# Tuning a nanobody against a Tessaracoccus enzyme

The target is a mycothiol-dependent enzyme of the maleylpyruvate isomerase family, from Tessaracoccus, and the sequence may represent just one domain. The binder is a 118-residue nanobody.

Target sequence: MTLSRELRTQLIAAMREAGPLAQTACSGWRVQDLAAHLWVREHRLRALPGIGCPRFAGLTARLQQEALHGLGFEALLEDLRRPAGVLRVLDKVVNPAEYYIHLEDVLRPQGRRAALTPQQAQVLRIPMLLLAKRTQRSTGVRLVVTPAGGHSRNLGSGQQVVYVEGPTQELLLHFSGRESDVLVTAEDPEKYLANVKGL

Starting nanobody: QVQLQESGGGLVQAGGSLRLSCAASGYTDGFDVVGWYRQAPGKEREFVAAIFWFGDTIYADSVKGRFTISRDNAKNTVYLQMNSLKPEDTAVYYCAAIEDLFTRPEYWGQGTQVTVSS

Structure prediction before any mutation:
């Protein structure tokens, strides 16, 4: 009963409910593209670049189209019910974050949201901090991250200070380059937001 | 490009200790996470321990309290201290490292054999 398994189940159900042609929060990707992406990541490529919203041409795009064309949307979803073996070091850390982010990529364009218990949200703290490090590096600011009900964490030593506060799952979405319900406090919040890189 | 080299494996009696090292070479801006996996013959590779750039560690339940992961940033080396070794700890131990957990592939070492005799 891991969060990863629960979120994967919810993601598959959400993709099936939305249908293959529904838009996701990943620009240029419909639900069927997201399903193919997840399938290729697990079955063809161990080190799939761009775990979030990959925009690769060439091999990755070809493999995704081959999977979609060859299996079709419903068969892709059925195969996704069974997780493949260990695909990457620390998949237990990455997978809950990936599944949560992509679940919200399907749900939020439809005006819906995933619900997490406080214990489930705590599982996302490590991947959230890893993404926050990426944001700190791309913006060069001193980034002060405060999860709801948690302690602040300082990242970097830049002259401009940016405070970002909110529930852990909203922070995860923010640092993945998605819109989310976080509070940003800075001298120039629009400059900061313009430099937050997505997955 | 980035290469990982494990060392410190060997034969040890049950109850004994070993320290494994994982040295990284090649260009990198640093790793988000470095971890250890192990694989016994005929079994799937399993997670052992990991250390993140911010110092947090995680352990498989089977090794908690017996194994300790640590790092020396000056030497670009991660250590796995293995105490109270049991025959079931016998495996090839692999170091793995990821520069960016979400966007980059992992690098793997070649492995080092640990054999625990009863």

Residues are numbered sequentially along each chain, not by an antibody scheme. All structures and binding effects here are computed, not observed.

The starting design lies across a largely hydrophobic, helical surface. Its framework meets the target's Val89 and Leu90, while aromatic and aliphatic side chains from CDR2 and CDR3 cover the target's Val93, Val94, Ile126 and Leu130. Around them, the binder's Asp32, Asp56, Asp100 and Glu106 form salt bridges with the target's Lys133, Arg125, Arg134 and Arg88, respectively.

Each variant adds one mutation to the parent, meaning the best design so far.

## 1. F102I

Phe102, in the binder's CDR3, nestles among the target's Val94, Ala97, Pro127, Leu130, Leu131 and Leu199. Following F102I, the nanobody is predicted to bind about as tightly as the parent, which stays.

Ile102 leaves that pocket and rests against the target's Arg134. New contacts elsewhere, including a salt bridge from the binder's Asp32 to the target's Arg137, may offset the loss.

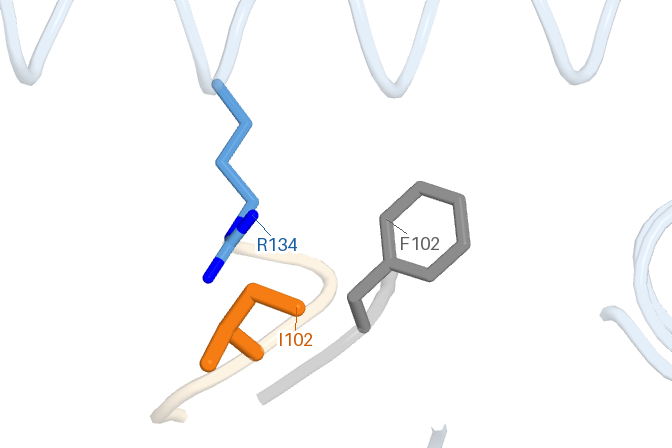
F102I near the target's Arg134, with the old binder overlaid on the new pose, the old side chain gray, the new one orange and target residues blue. These views use one predicted model apiece and draw its polar contacts as dashes; a bond that most other predictions lack is treated as absent in the text.

## 2. T103V

Thr103 of CDR3 only grazes the target's Pro49, Arg134 and Leu199. Grafting T103V onto the parent leaves its predicted grip about the same, so it is not kept.

Valine, which swaps a hydroxyl for a methyl, just brushes Arg134. Neither side chain seems to contribute much.

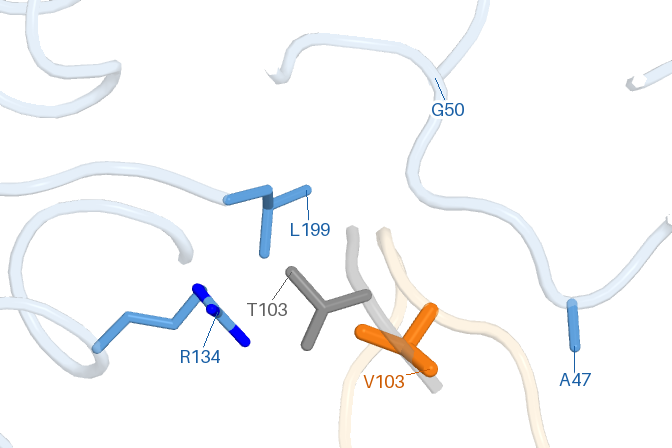
T103V with the target's Ala47, Gly50, Arg134 and Leu199.

## 3. D32I

Asp32 of CDR1 lies against the target's Leu130 and pairs with its Lys133. With D32I in place, the target is engaged about as well in the model, and the parent stands.

Ile32 makes only glancing contact with Leu130 and Arg137. The salt bridge appears dispensable here, perhaps because the binder's Glu99 and Glu106 gain hydrogen bonds.

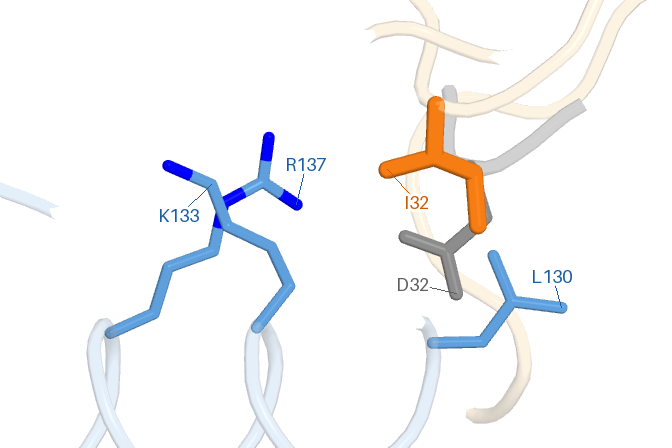
D32I with the target's Leu130, Lys133 and Arg137.

## 4. D32F

The same Asp32, beside the target's Leu130 and Lys133, now becomes phenylalanine. Introducing D32F sharply decreases predicted affinity, and the variant is dropped.

The model cannot settle on a reliable pose, so there are no contacts to interpret. Since isoleucine is tolerated, the ring's bulk is a likelier cause than the missing charge.

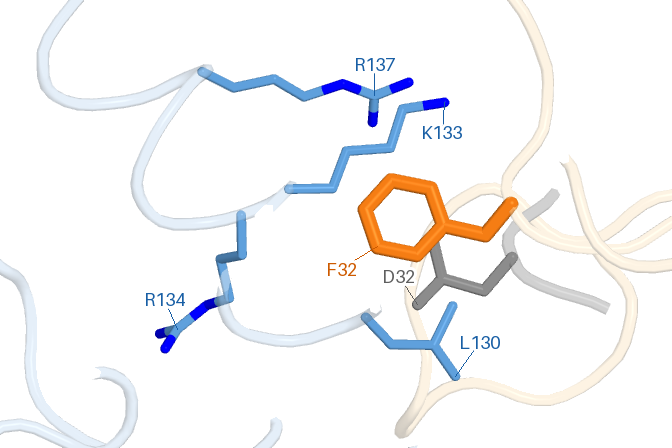
D32F with the target's Leu130, Lys133, Arg134 and Arg137.

## 5. W53Q

Trp53 of CDR2 leans on the target's Lys133 and Leu155. Following W53Q, binding is expected to be about as tight, and the parent is unchanged.

Gln53 keeps the Lys133 contact, while the binder's neighboring Phe54 takes over Leu155. That rearrangement may be why the large ring is not missed.

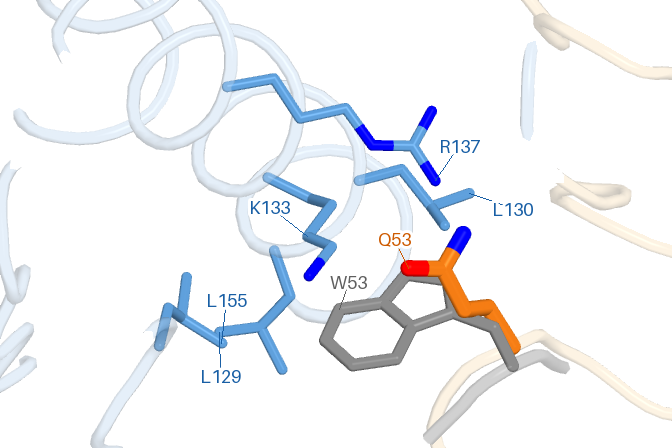
W53Q with the target's Leu129, Leu130, Lys133, Arg137 and Leu155.

## 6. G30D

Gly30 of CDR1 has no consistent contact with the target. Grafting G30D onto the parent improves its predicted grip, and this variant becomes the new parent.

Asp30 forms salt bridges with the target's Lys133 and Arg137, and its backbone hydrogen-bonds to Lys133. The gain probably comes from placing a carboxylate by this positive stretch of helix without sacrificing a useful side chain.

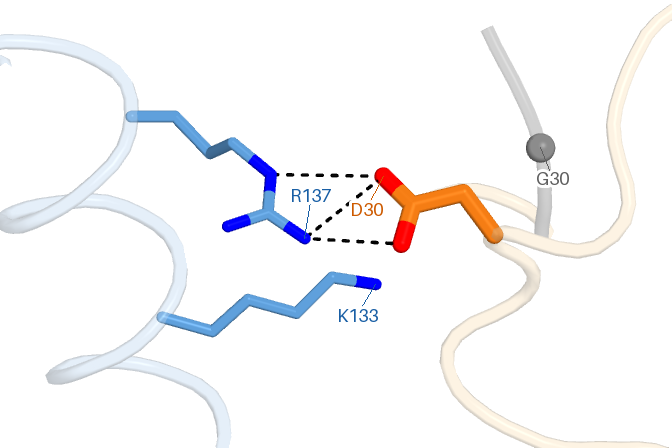
G30D with the target's Lys133 and Arg137.

## 7. P105S

Pro105 of CDR3 also makes no lasting contact with the target. With P105S in place, the target is predicted to be engaged better than by the parent. It is carried forward alongside G30D.

Ser105 itself merely skims the target's Gly50 and Cys53. However, the binder's Thr103 now forms a backbone-to-backbone hydrogen bond with the target's Gly52, and Phe102 trades the target's Ile51 for Glu98. Removing proline's rigid ring plausibly lets CDR3 settle against the target's loop.

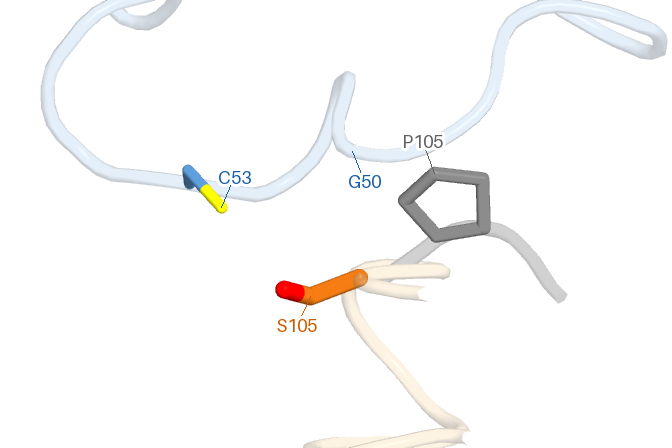
P105S with the target's Gly50 and Cys53.

## 8. W53F

The binder's Trp53 still touches the target's Lys133 and Leu155. Introducing W53F leaves computed affinity essentially unchanged, so tryptophan stays.

Phe53 retains Lys133, and the binder's Phe54 again picks up Leu155. With both glutamine and phenylalanine accepted, this position looks permissive.

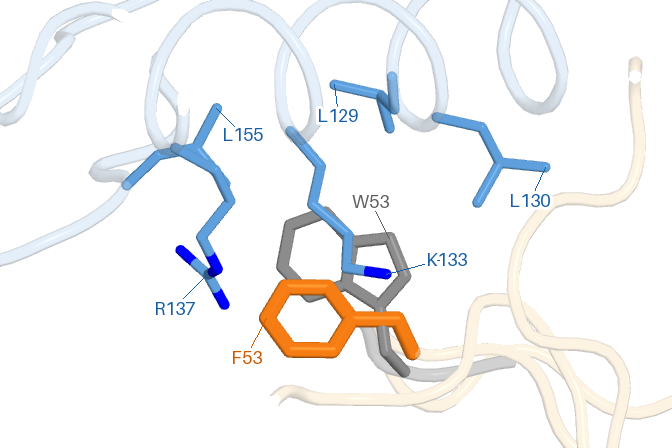
W53F with the target's Leu129, Leu130, Lys133, Arg137 and Leu155.

## 9. F52T

Phe52 of CDR2 spans the target's Val93, Ile126 and Leu130. Following F52T, the nanobody is predicted to bind less tightly, and the parent is retained.

Thr52 scarcely reaches Ile126 and loses the others. A short, polar side chain probably leaves this hydrophobic patch poorly covered.

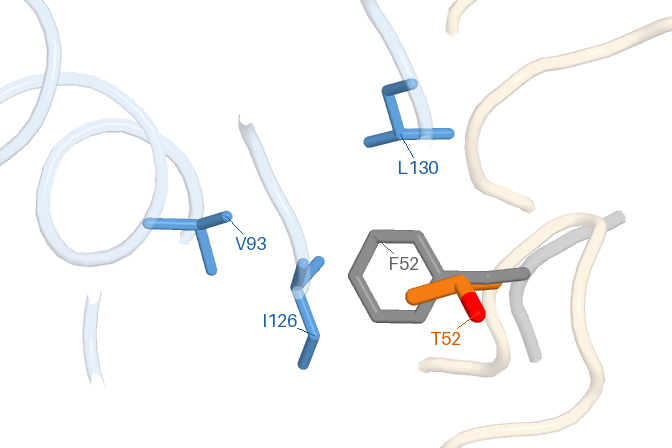
F52T with the target's Val93, Ile126 and Leu130.

## 10. D32Y

The binder's Asp32 contacts the target's Leu130 and Lys133. Grafting D32Y onto the parent greatly loosens its predicted grip, and it is discarded.

Tyr32 touches Leu130, Lys133 and Arg137 and hydrogen-bonds to the backbone of Arg134. Yet the binder's Asp100 loses its salt bridge to Arg134, and its Leu101 loses the target's Val93. As with phenylalanine, a ring here may crowd the interface, whatever contacts it makes itself.

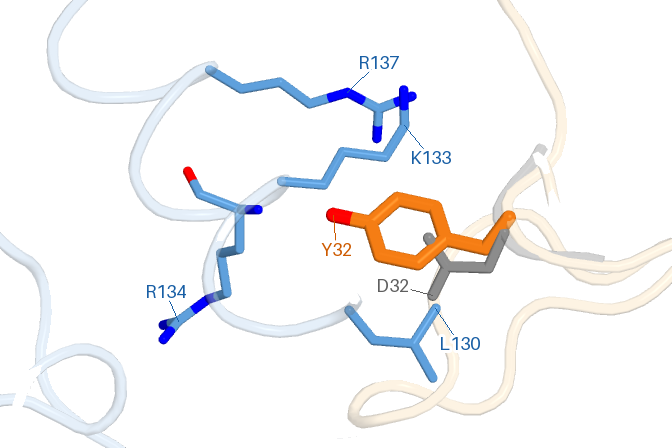
D32Y with the target's Leu130, Lys133, Arg134 and Arg137.

## 11. F102W

The binder's Phe102 now sits among the target's Val94, Glu98, Pro127, Leu130, Leu131 and Leu199. With F102W in place, predicted engagement roughly matches the parent's, so phenylalanine remains.

Trp102 fills much the same pocket, gaining Ala97 and giving up Leu130. There seems to be room for the larger ring but no reward for it.

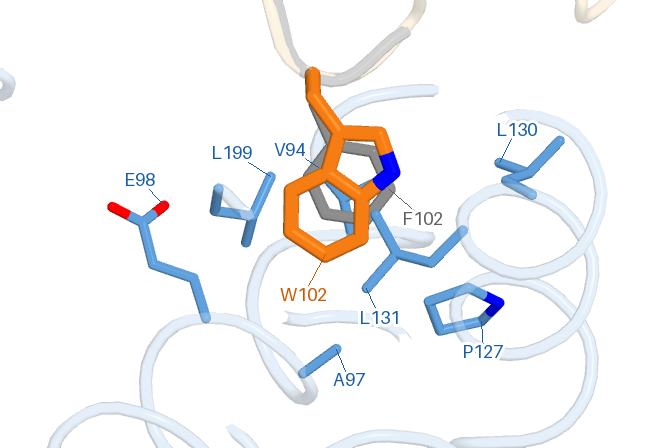
F102W with the target's Val94, Ala97, Glu98, Pro127, Leu130, Leu131 and Leu199.

## 12. E106D

Glu106 of CDR3 rests against the target's Pro49 and pairs with its Arg88. Introducing E106D decreases predicted affinity, and the mutation is set aside.

Asp106 holds neither contact, and the backbone bond between the binder's Thr103 and the target's Gly52 also disappears. The charge is the same, so being one methylene shorter is the likely problem.

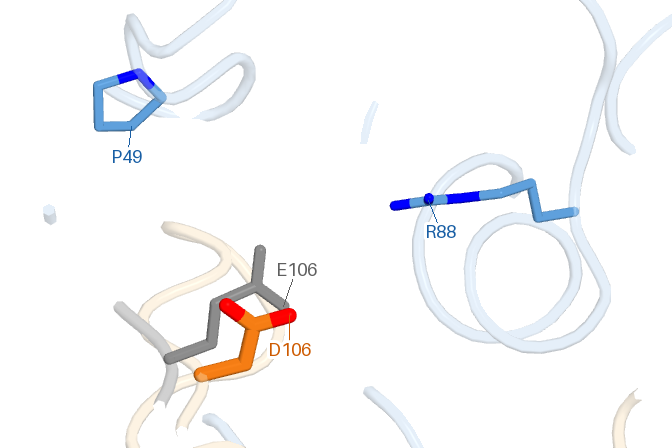
E106D with the target's Pro49 and Arg88.

## 13. F54W

Phe54 of CDR2 contacts the target's Ile126, Leu129, Leu130 and Arg153, and its backbone hydrogen-bonds to Arg153. Following F54W, binding is expected to be weaker, so the parent stays.

Trp54 touches the same residues but lacks that hydrogen bond. The binder's Asp32 also loses its salt bridge to the target's Lys133, and its Phe52 loses Leu130. The bigger ring may nudge its neighbors out of position.

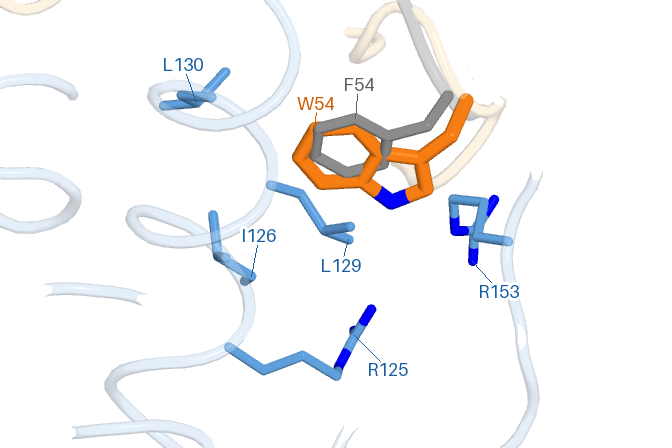
F54W with the target's Arg125, Ile126, Leu129, Leu130 and Arg153.

## 14. L101F

Leu101 of CDR3 sits amid the target's Leu90, Val93, Val94 and Leu130. Grafting L101F onto the parent loosens its modelled grip, and leucine is kept.

Phe101 reaches no new partners, while the binder's Phe102 loses the target's Glu98 and its Thr103 parts from Gly52. The extra bulk probably shifts the rest of the loop.

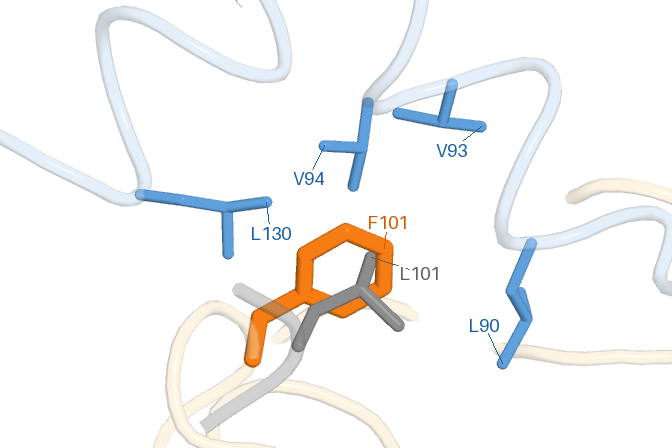
L101F with the target's Leu90, Val93, Val94 and Leu130.

## 15. D100G

Asp100 of CDR3 forms a salt bridge with the target's Arg134. With D100G in place, the target is predicted to be engaged less well, and the parent stands.

Gly100 makes no steady contact, and the binder's Arg104 lets go of the target's Leu45 and Arg46. The D32I variant also loses this salt bridge without a net penalty, so glycine's flexibility may share the blame.

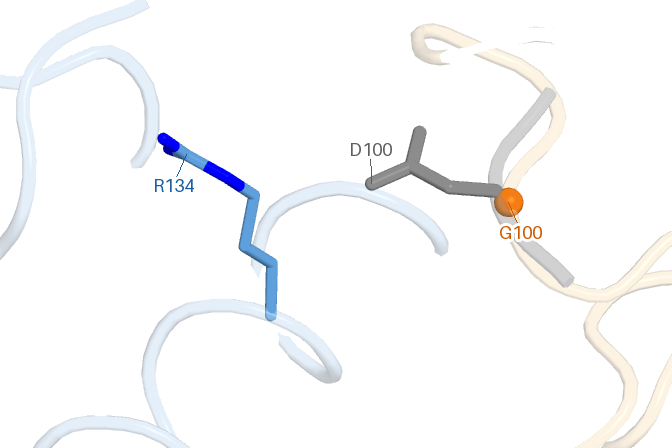
D100G with the target's Arg134.

## 16. F102E

The binder's Phe102 occupies the mostly hydrophobic pocket around the target's Val94, Pro127 and Leu131, with Glu98 alongside. Introducing F102E greatly decreases predicted affinity, and the variant is rejected.

The pose shifts, and Glu102 pairs with the target's Arg134 instead. Isoleucine also leaves the pocket, yet at no apparent cost, so the charge is the likelier culprit. A carboxylate suits neither nonpolar surroundings nor the nearby Glu98.

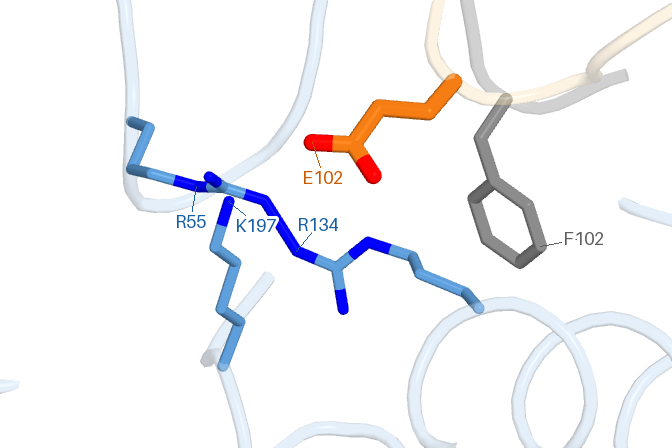
F102E with the target's Arg55, Arg134 and Lys197, the old binder overlaid on the new pose.

## What this target wants

The best design carries G30D and P105S. It is predicted to bind far better than the start, though confidence in its modelled interface is only moderate.

Final nanobody: QVQLQESGGGLVQAGGSLRLSCAASGYTDDFDVVGWYRQAPGKEREFVAAIFWFGDTIYADSVKGRFTISRDNAKNTVYLQMNSLKPEDTAVYYCAAIEDLFTRSEYWGQGTQVTVSS

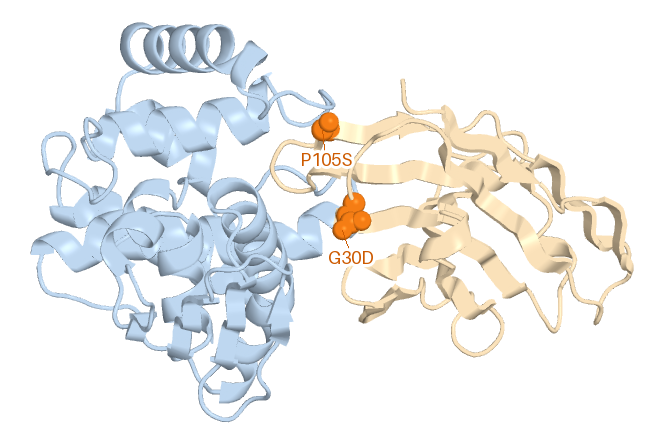
The final complex, with the target pale blue, the binder pale orange and the side chains of G30D and P105S as orange spheres.

The predictions favor a closely fitted hydrophobic center over the target's Val93, Val94, Ile126 and Leu130. In the binder, that means phenylalanine at 52 and 54, leucine at 101 and a nonpolar residue at 102, where phenylalanine, tryptophan and isoleucine fare similarly. Position 53 is more forgiving.

Around that center, they favor acids that reach the target's basic residues: Asp30 for Lys133 and Arg137, Asp100 for Arg134, and the longer Glu106 for Arg88. They also prefer serine to proline at 105, apparently because the binder's Thr103 and Arg104 can then hydrogen-bond along the target's loop from Leu45 to Gly52.

The changes to avoid, by these predictions, are above all an aromatic ring at binder position 32 or a negative charge at 102. Enlarging 54 or 101 and trimming 52, 100 or 106 are also disfavored.